A tyrosine on one helix of YbeY, an endoribonuclease from Enterobacterales, is the landmark of the surface explored here, with an arginine beside it and a β-strand nearby. The binder is a 63-residue minibinder, and each variant applies several mutations to the best design so far. All structures and changes in binding come from computer prediction, and none was measured at the bench.

Target sequence: MGQLILNLQIACKNTINLPKESAFYRWISATFHIINPCYKHNEITIRLVEKEESLYLNKTYRGINKATNILSFLLKIPINIDTLLLGDLIICRDILEQEAKEQNKKSEEHWAHIVIHGTLHLLGYNHINNIEAQIMEELETKILVDLNYRDPYFIDKDKL

Starting binder: MELTEEQLKKKLDYAIFKLIDFLKRGEVKSIEVKDGYLYIETEDGTEVYDLSDFYLEVDDYNN

In silico complex, binder last:
């Protein structure tokens, strides 16, 4: 099983109630456990940013002039035979926390889901079509349930 | 939808910058980009990367 090298950069002003580095490590390591990346060492940087930086990066690299919850910069650069630089997860905590509130989710559950989702992107998964989206959602659900979170895609059986 | 030449260049610059940043934390002595190749000198010799093999994808989570 490949090892995680995690770099956490806190670039937001309000650090109250941010997940601890150990929480990010736990969420990403659980993802590695299911996906089994082939490199011995896999490096990911998590950068927690303000809305202004999120907007700047999203506009600069995707051409979208708004802040967003997470940007996944997939690099997949083999530094050597043992080490892969997977990429960066750029997270705007203010937007992520607002989403959790709006969706009536616990903050930690939403953090875990978003980080796992971004990590799957760095590992080469996407959701461009319905088949890929289903595969990715099934993986997210499996990883979250393995971490003792509820199924993020569970829809009440209230026959909408 | 389709990336402009400017956006593609910015994505490549980001990938190269991250690689350089990572390598500077190690034992990198010099870095040169020439003719689509990235040359990185370390204490153990020079490593050469074909920039056409660099892969940069930027996504967000849409809920």
């Amino acid at each position: 099983m490949g090892q995680l090298i995690l770099n956490l950069q806190i670039a937001c002003k309000n650090t109250i109630n941010l997940p601890k580095e150990s929480a990010f490590y736990r969420w990403i390591s659980a993802t590695f456990h299911i996906i089994n990346p082939c490199y011995k060492h896999n490096e990911i940087t998590i950068r927690l940013v303000e809305k202004e930086e999120s907007l700047y990066l999203n506009k600069t690299y995707r051409g979208i002039n708004k802040a967003t919850n997470i940007l996944s910069f997939l690099l997949k650069i083999p530094i050597n035979i043992d080490t892969l630089l997977l990429g960066d997860l750029i997270i705007c905590r203010d937007i992520l926390e607002q989403e959790a509130k709006e969706q009536n989710k616990k903050s930690e559950e939403h953090w875990a889901h978003i980080v796992i989702h971004g990590t799957l992107h760095l590992l080469g998964y996407n959701h461009i079509n319905n088949i890929e989206a289903q595969i990715m959602e099934e993986l997210e659900t499996k990883i979250l349930v393995d971490l003792n979170y509820r199924d993020p895609y569970f829809i009440d059986k209230d026959k909408l | 939808m389709e990336l402009t030449e400017e956006q593609l260049k910015k994505k490549l610059d980001y990938a190269i910058f991250k690689l350089i940043d990572f390598l500077k934390r190690g034992e990198v002595k010099s870095i040169e980009v020439k003719d689509g190749y990235l040359y990185i000198e370390t204490e153990d010799g020079t490593e050469v990367y074909d920039l056409s093999d660099f892969y940069l994808e930027v996504d967000d989570y849409n809920n």

The starting design cannot be placed reliably on the target. With L to F at position 19, F to Y at 22 and Y to L at 37, the binder is predicted to grip far better. Binder F19 rests against target I77 and P78, and binder Y22 against target L85, while L37 makes no lasting contact. These rings plausibly anchor the first helix on a nonpolar patch, though neither is tested alone. All three mutations are kept.

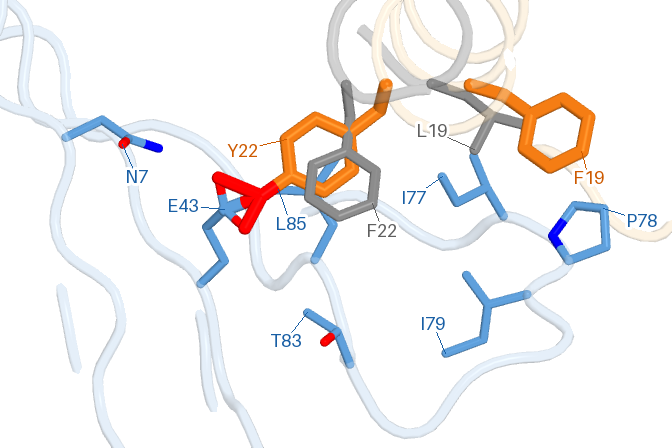
L to F at 19 and F to Y at 22 near target I77, P78 and L85, with old side chains gray, new ones orange and target residues blue. In every panel, a dashed line is a polar contact in that particular model; the discussion ignores those that don't recur across predictions.

The next variant carries D to A at position 53, L to E at 56 and D to T at 59. Predicted binding is far weaker, and no dependable pose remains. Binder D53 had touched target P78, D59 had met target S72 and H121, and L56 had lain against target Y61 and F73. Putting a charge against those two rings is a likely cost.

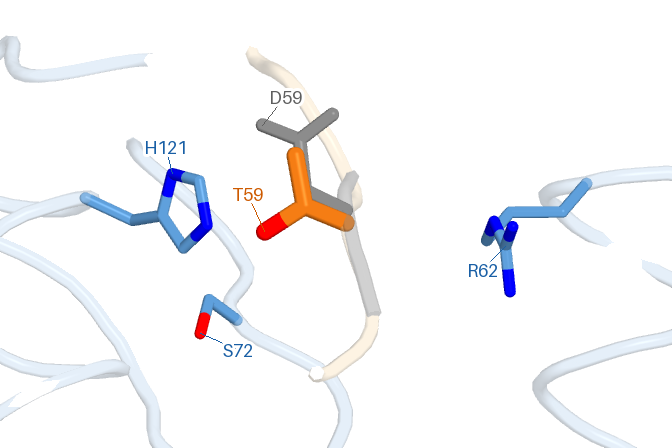
D to T at position 59, with target R62, S72 and H121.

When Q to R at position 7, Y to F at 14 and L to F at 56 are introduced, modelled binding declines sharply and the placement becomes uncertain. Binder Q7 had only grazed the target, but Y14, like L56, lay against target Y61 and F73, and it also hydrogen-bonded to target D88. Phenylalanine lacks the hydroxyl for that bond, which may contribute.

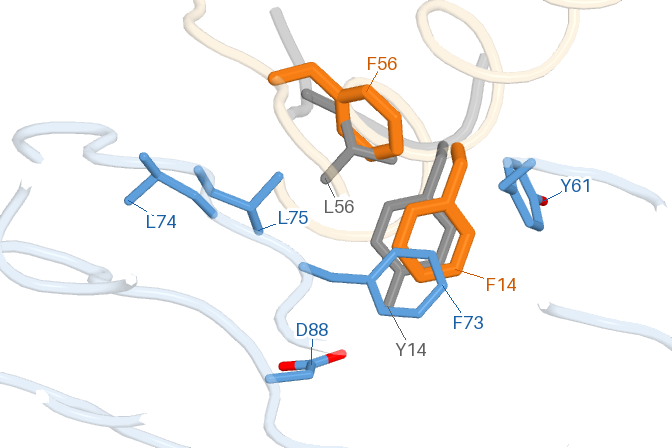
Y to F at 14 and L to F at 56, with target Y61, F73 and D88.

With Y to L at position 55, L to P at 56 and D to E at 59, the computed grip is far worse. Binder E59 keeps the backbone hydrogen bond to target S72, but position 55 loses its own to target K76, and P56 trades target Y61 and F73 for L75. Proline has no amide hydrogen and suits strands poorly, so it probably disturbs the pairing of binder and target strands.

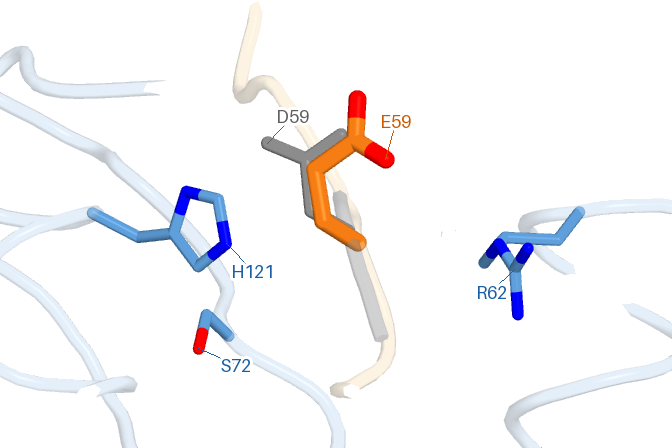
D to E at position 59, with target R62, S72 and H121.

Next come L to K at position 23, D to Y at 59 and Y to D at 61. This binder is expected to bind about as strongly as the best design so far, which stays in place. Position 23 remains off the interface. Binder Y59 adds contact with target L74 and N126, while binder D61 gives up target I114 but hydrogen-bonds to N69 and H117. Gains and losses may cancel.

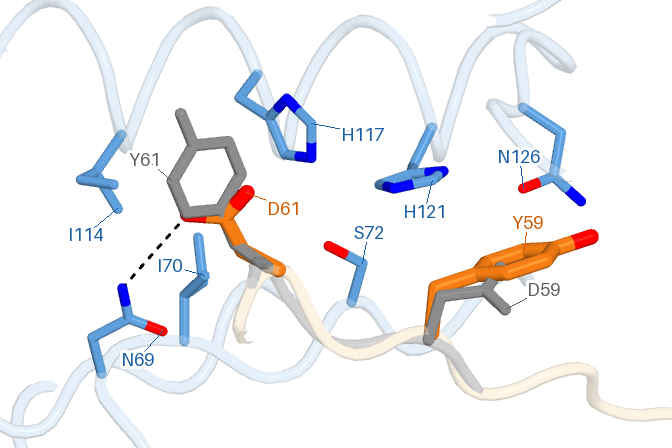
D to Y at 59 and Y to D at 61, with target N69, S72, I114, H117 and H121.

When F to Y at position 54, E to D at 57 and D to S at 60 go in, predicted binding falls steeply, leaving no trustworthy pose. Binder F54 had covered target I77 and P78, E57 had paired with the backbone of target L74, and D60 had formed a salt bridge with target R62. Serine cannot supply that charge, and aspartate favors strands less than glutamate, so several causes are plausible.

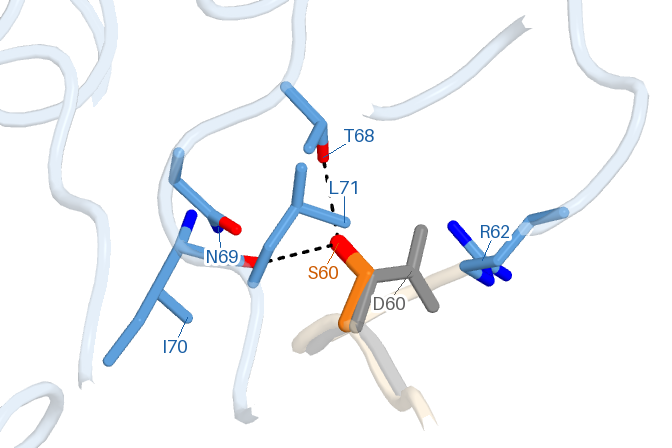
D to S at position 60, with target R62, I70 and L71.

With Q to V at position 7, K to A at 10 and D to F at 59, the binder is predicted to grip better. Binder V7 and A10, whose predecessors lay near target T60, both settle against target Y61. Binder F59 retains the backbone bond to target S72 and extends its contact from H121 to L74. Each swaps a polar side chain for a nonpolar one, which likely suits these surfaces, and all three are carried forward.

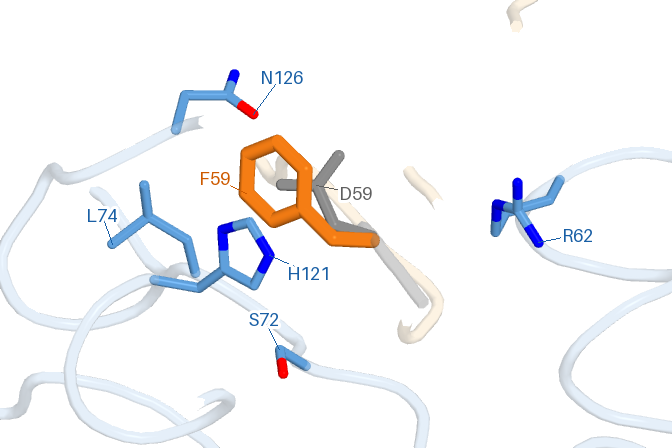
D to F at position 59, with target S72, L74 and H121.

The following variant combines V to I at position 7, E to A at 57 and F to N at 59. It is computed to bind far more weakly. Binder I7 still touches target Y61 and both strand positions keep their backbone bonds, but N59 no longer reaches target L74. Several binder residues also leave target P78. Losing the ring may matter, although the local changes do not explain that wider shift.

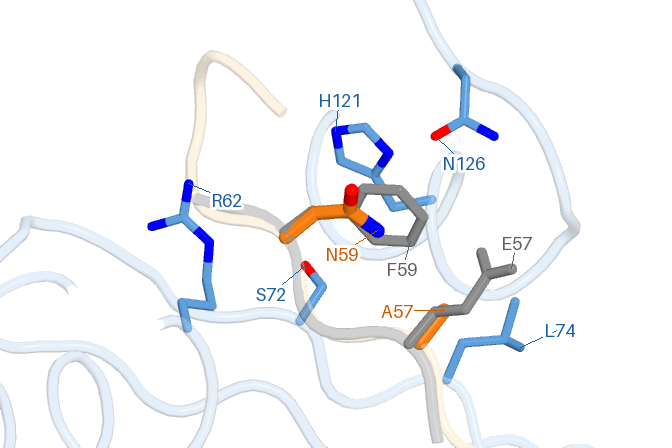
E to A at 57 and F to N at 59, with target S72, L74 and H121.

When K to Q at position 11, Y to A at 55 and V to A at 58 are introduced, modelled binding improves. Binder Q11 hydrogen-bonds to the backbone of target Y61, which the lysine only brushed. Binder A55 keeps the backbone pairing with target K76, and A58 lets go of target L71 but gains a hydrogen bond from its backbone to R62. Binder E57 also forms a salt bridge with target K76. These polar links may account for the gain, and the three mutations stay.

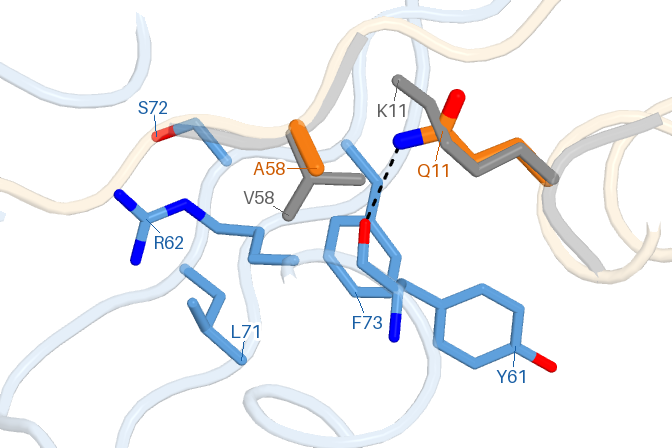
K to Q at 11 and V to A at 58, with target Y61, R62, L71 and F73.

With E to P at position 5, E to G at 27 and N to D at 63, the predicted grip is about the same, and the mutations are not adopted. Positions 5 and 27 have no persistent target contact before or after. Binder residue 63 exchanges target H127 for a salt bridge with R62, so a new ion pair need not bring a net gain.

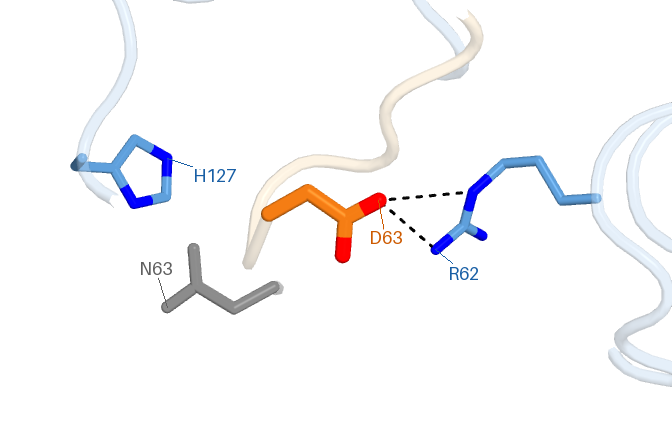
N to D at position 63, with target R62 and H127.

Another variant has M to R at position 1, A to V at 58 and N to D at 63. Its expected binding matches the best design so far, which is retained. Binder R1 leans on target I64, and D63 this time finds no regular partner. Binder V58 regains target L71 but drops the hydrogen bond to R62. Valine seems acceptable here, suggesting that alanine alone did not drive the earlier improvement.

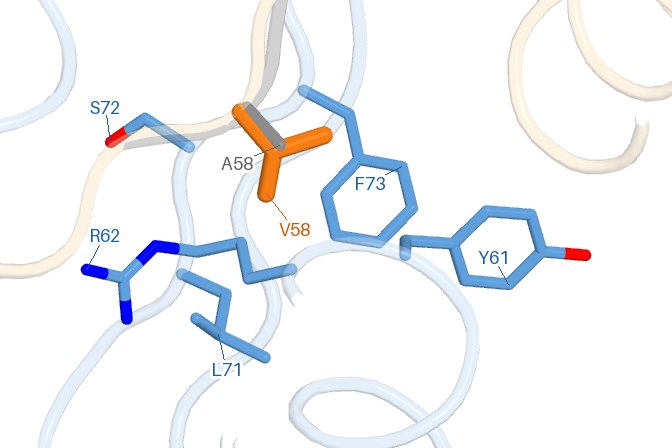
A to V at position 58, with target R62, L71 and F73.

When F to R at position 19, A to V at 58 and D to G at 60 are introduced, computed binding drops a long way. Binder R19 still touches target I77 but replaces the ring's packing against P78 with a hydrogen bond to its backbone. Binder G60 cannot bridge to target R62. Since V58 was just tolerated, the other two mutations are the likelier causes.

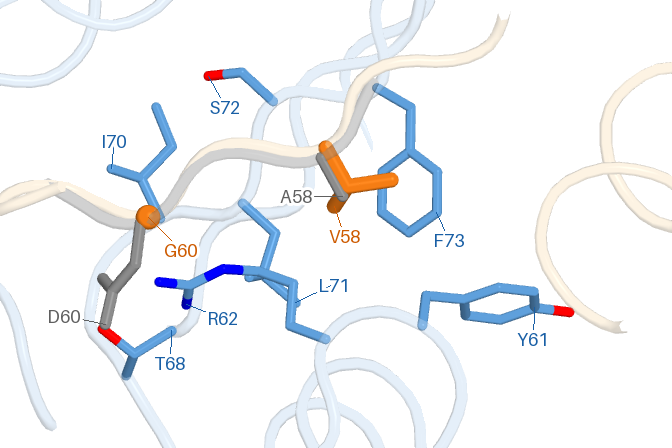
A to V at 58 and D to G at 60, with target Y61, R62 and F73.

With A to M at position 15, Y to L at 22 and L to F at 56, the modelled grip is worse. Binder M15 remains marginal, and L22 leaves target I79 and L85 for L86. Binder F56 keeps target Y61 and F73 and adds L75, yet the salt bridge from binder R25 to target E43 disappears. The larger residue at 56 or the smaller one at 22 may shift the binder's seating.

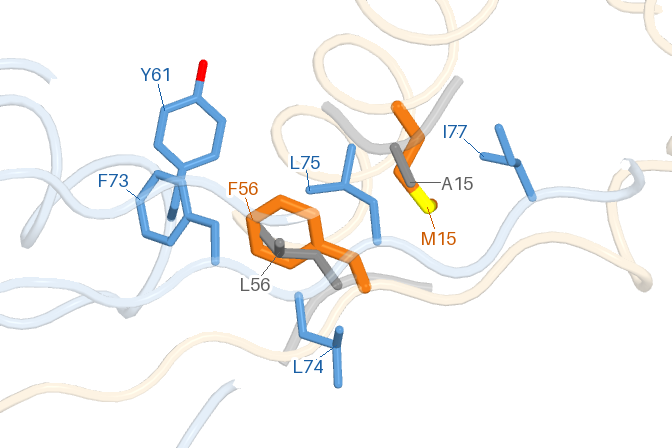
A to M at 15 and L to F at 56, with target Y61, F73, L75 and I77.

Next are F to H at position 19, A to V at 55 and N to L at 63. This binder is predicted to bind far more weakly. Binder H19 holds target I77 but loses P78, V55 loses the backbone bond to target K76, and L63 moves from target H127 to the edge of Q103. The binder appears to have slipped, perhaps because histidine is too polar for that patch or valine too bulky at 55.

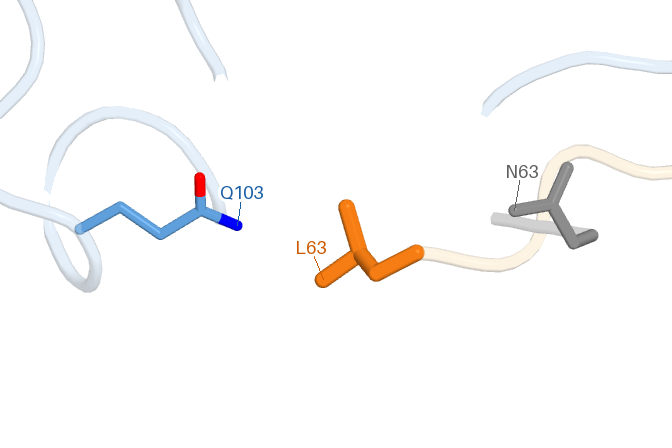
N to L at position 63 near target Q103, with the old binder laid onto the new pose.

When Y to M at position 49, D to E at 60 and N to L at 62 go in, expected binding declines greatly and the pose is unresolved. Binder Y49 had touched target P78, while N62 had no consistent partner. Glutamate preserves the charge that binder D60 offered target R62, so side-chain length may matter, or the cause may lie in the other mutations.

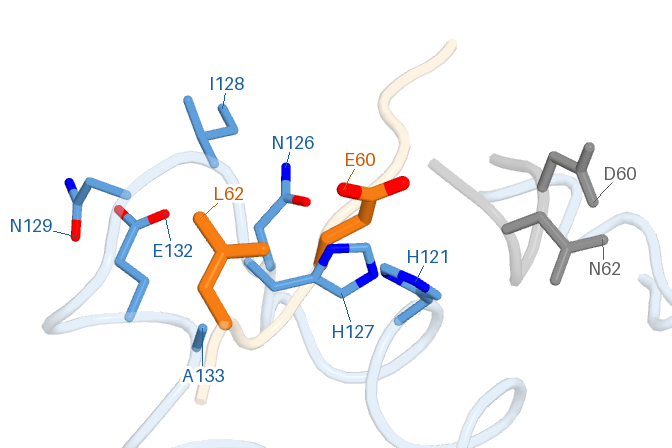
D to E at 60 and N to L at 62 near target H121, N126 and H127, with the variant laid onto the earlier design's pose.

With Y to N at position 14, R to E at 25 and Y to D at 61, the predicted grip is far worse, with no credible placement. Binder Y61 had lain against target I114 and H117, but an earlier variant tolerated aspartate there. Suspicion falls more on binder N14, which removes the ring from target Y61, F73 and L75, and E25, which would repel target E43.

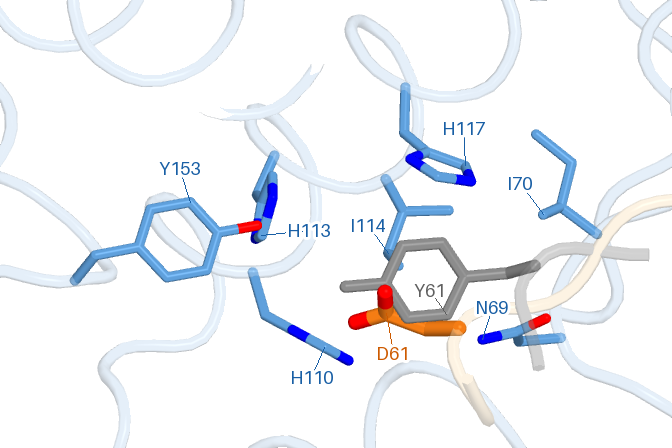
Y to D at position 61, with target N69, I114 and H117.

A further variant carries A to L at position 58, D to P at 60 and N to F at 62. It is computed to bind far more weakly and finds no convincing pose. Binder A58 and D60 had both engaged target R62, whereas N62 was free. Leucine may crowd that spot, and proline removes the charge while constraining the backbone.

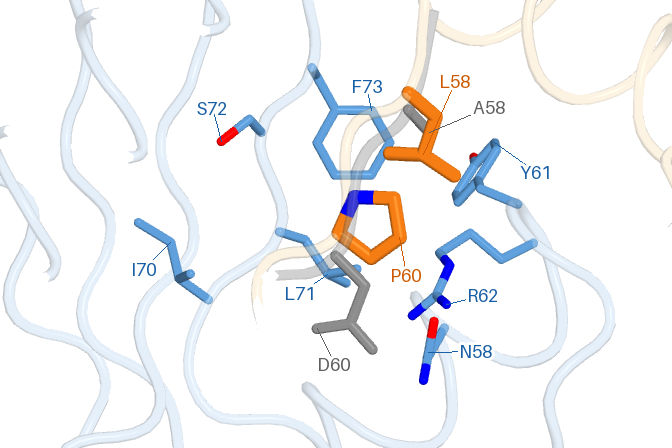
A to L at 58 and D to P at 60, with target Y61, R62 and F73.

The best design overall carries V7, A10, Q11, F19, Y22, L37, A55, A58 and F59 as its mutations. It has a confidently modelled interface and is predicted to bind far better than the start.

Final binder: MELTEEVLKAQLDYAIFKFIDYLKRGEVKSIEVKDGLLYIETEDGTEVYDLSDFALEAFDYNN

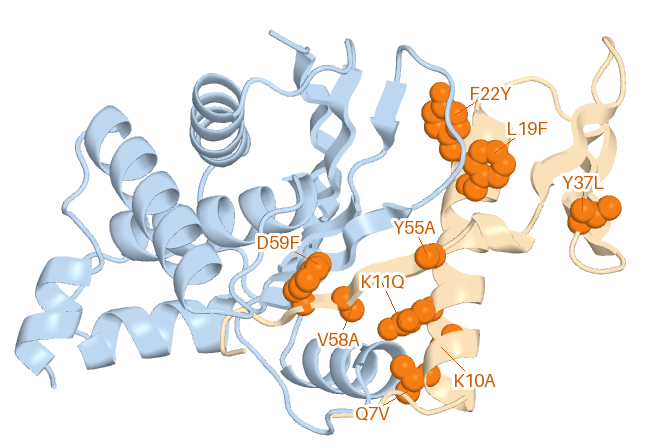
The final complex, with the target pale blue, the binder pale orange and side chains that differ from the start as orange spheres.

The predictions favor a binder strand whose positions 55, 57 and 59 pair with the backbone of target K76, L74 and S72, with alanine at 55, alanine or valine at 58, and an aromatic ring at 59. Target Y61 and F73 suit a nonpolar surround: small residues at binder 7 and 10 against the former, and Y14 and L56 against both. Target I77, P78, I79 and L85 suit the rings of binder F19, Y22, Y49 and F54. The favored polar links join binder Q11 to the backbone of target Y61, binder Y14 and K18 to target D88, binder R25 to target E43, binder E57 to target K76, and binder D60 to target R62.

Because mutations came in groups, single preferences remain inferences. The predictions argue against proline in the pairing strand, polar replacements for binder F19 or L56, and any of the tested replacements for binder Y14 or D60.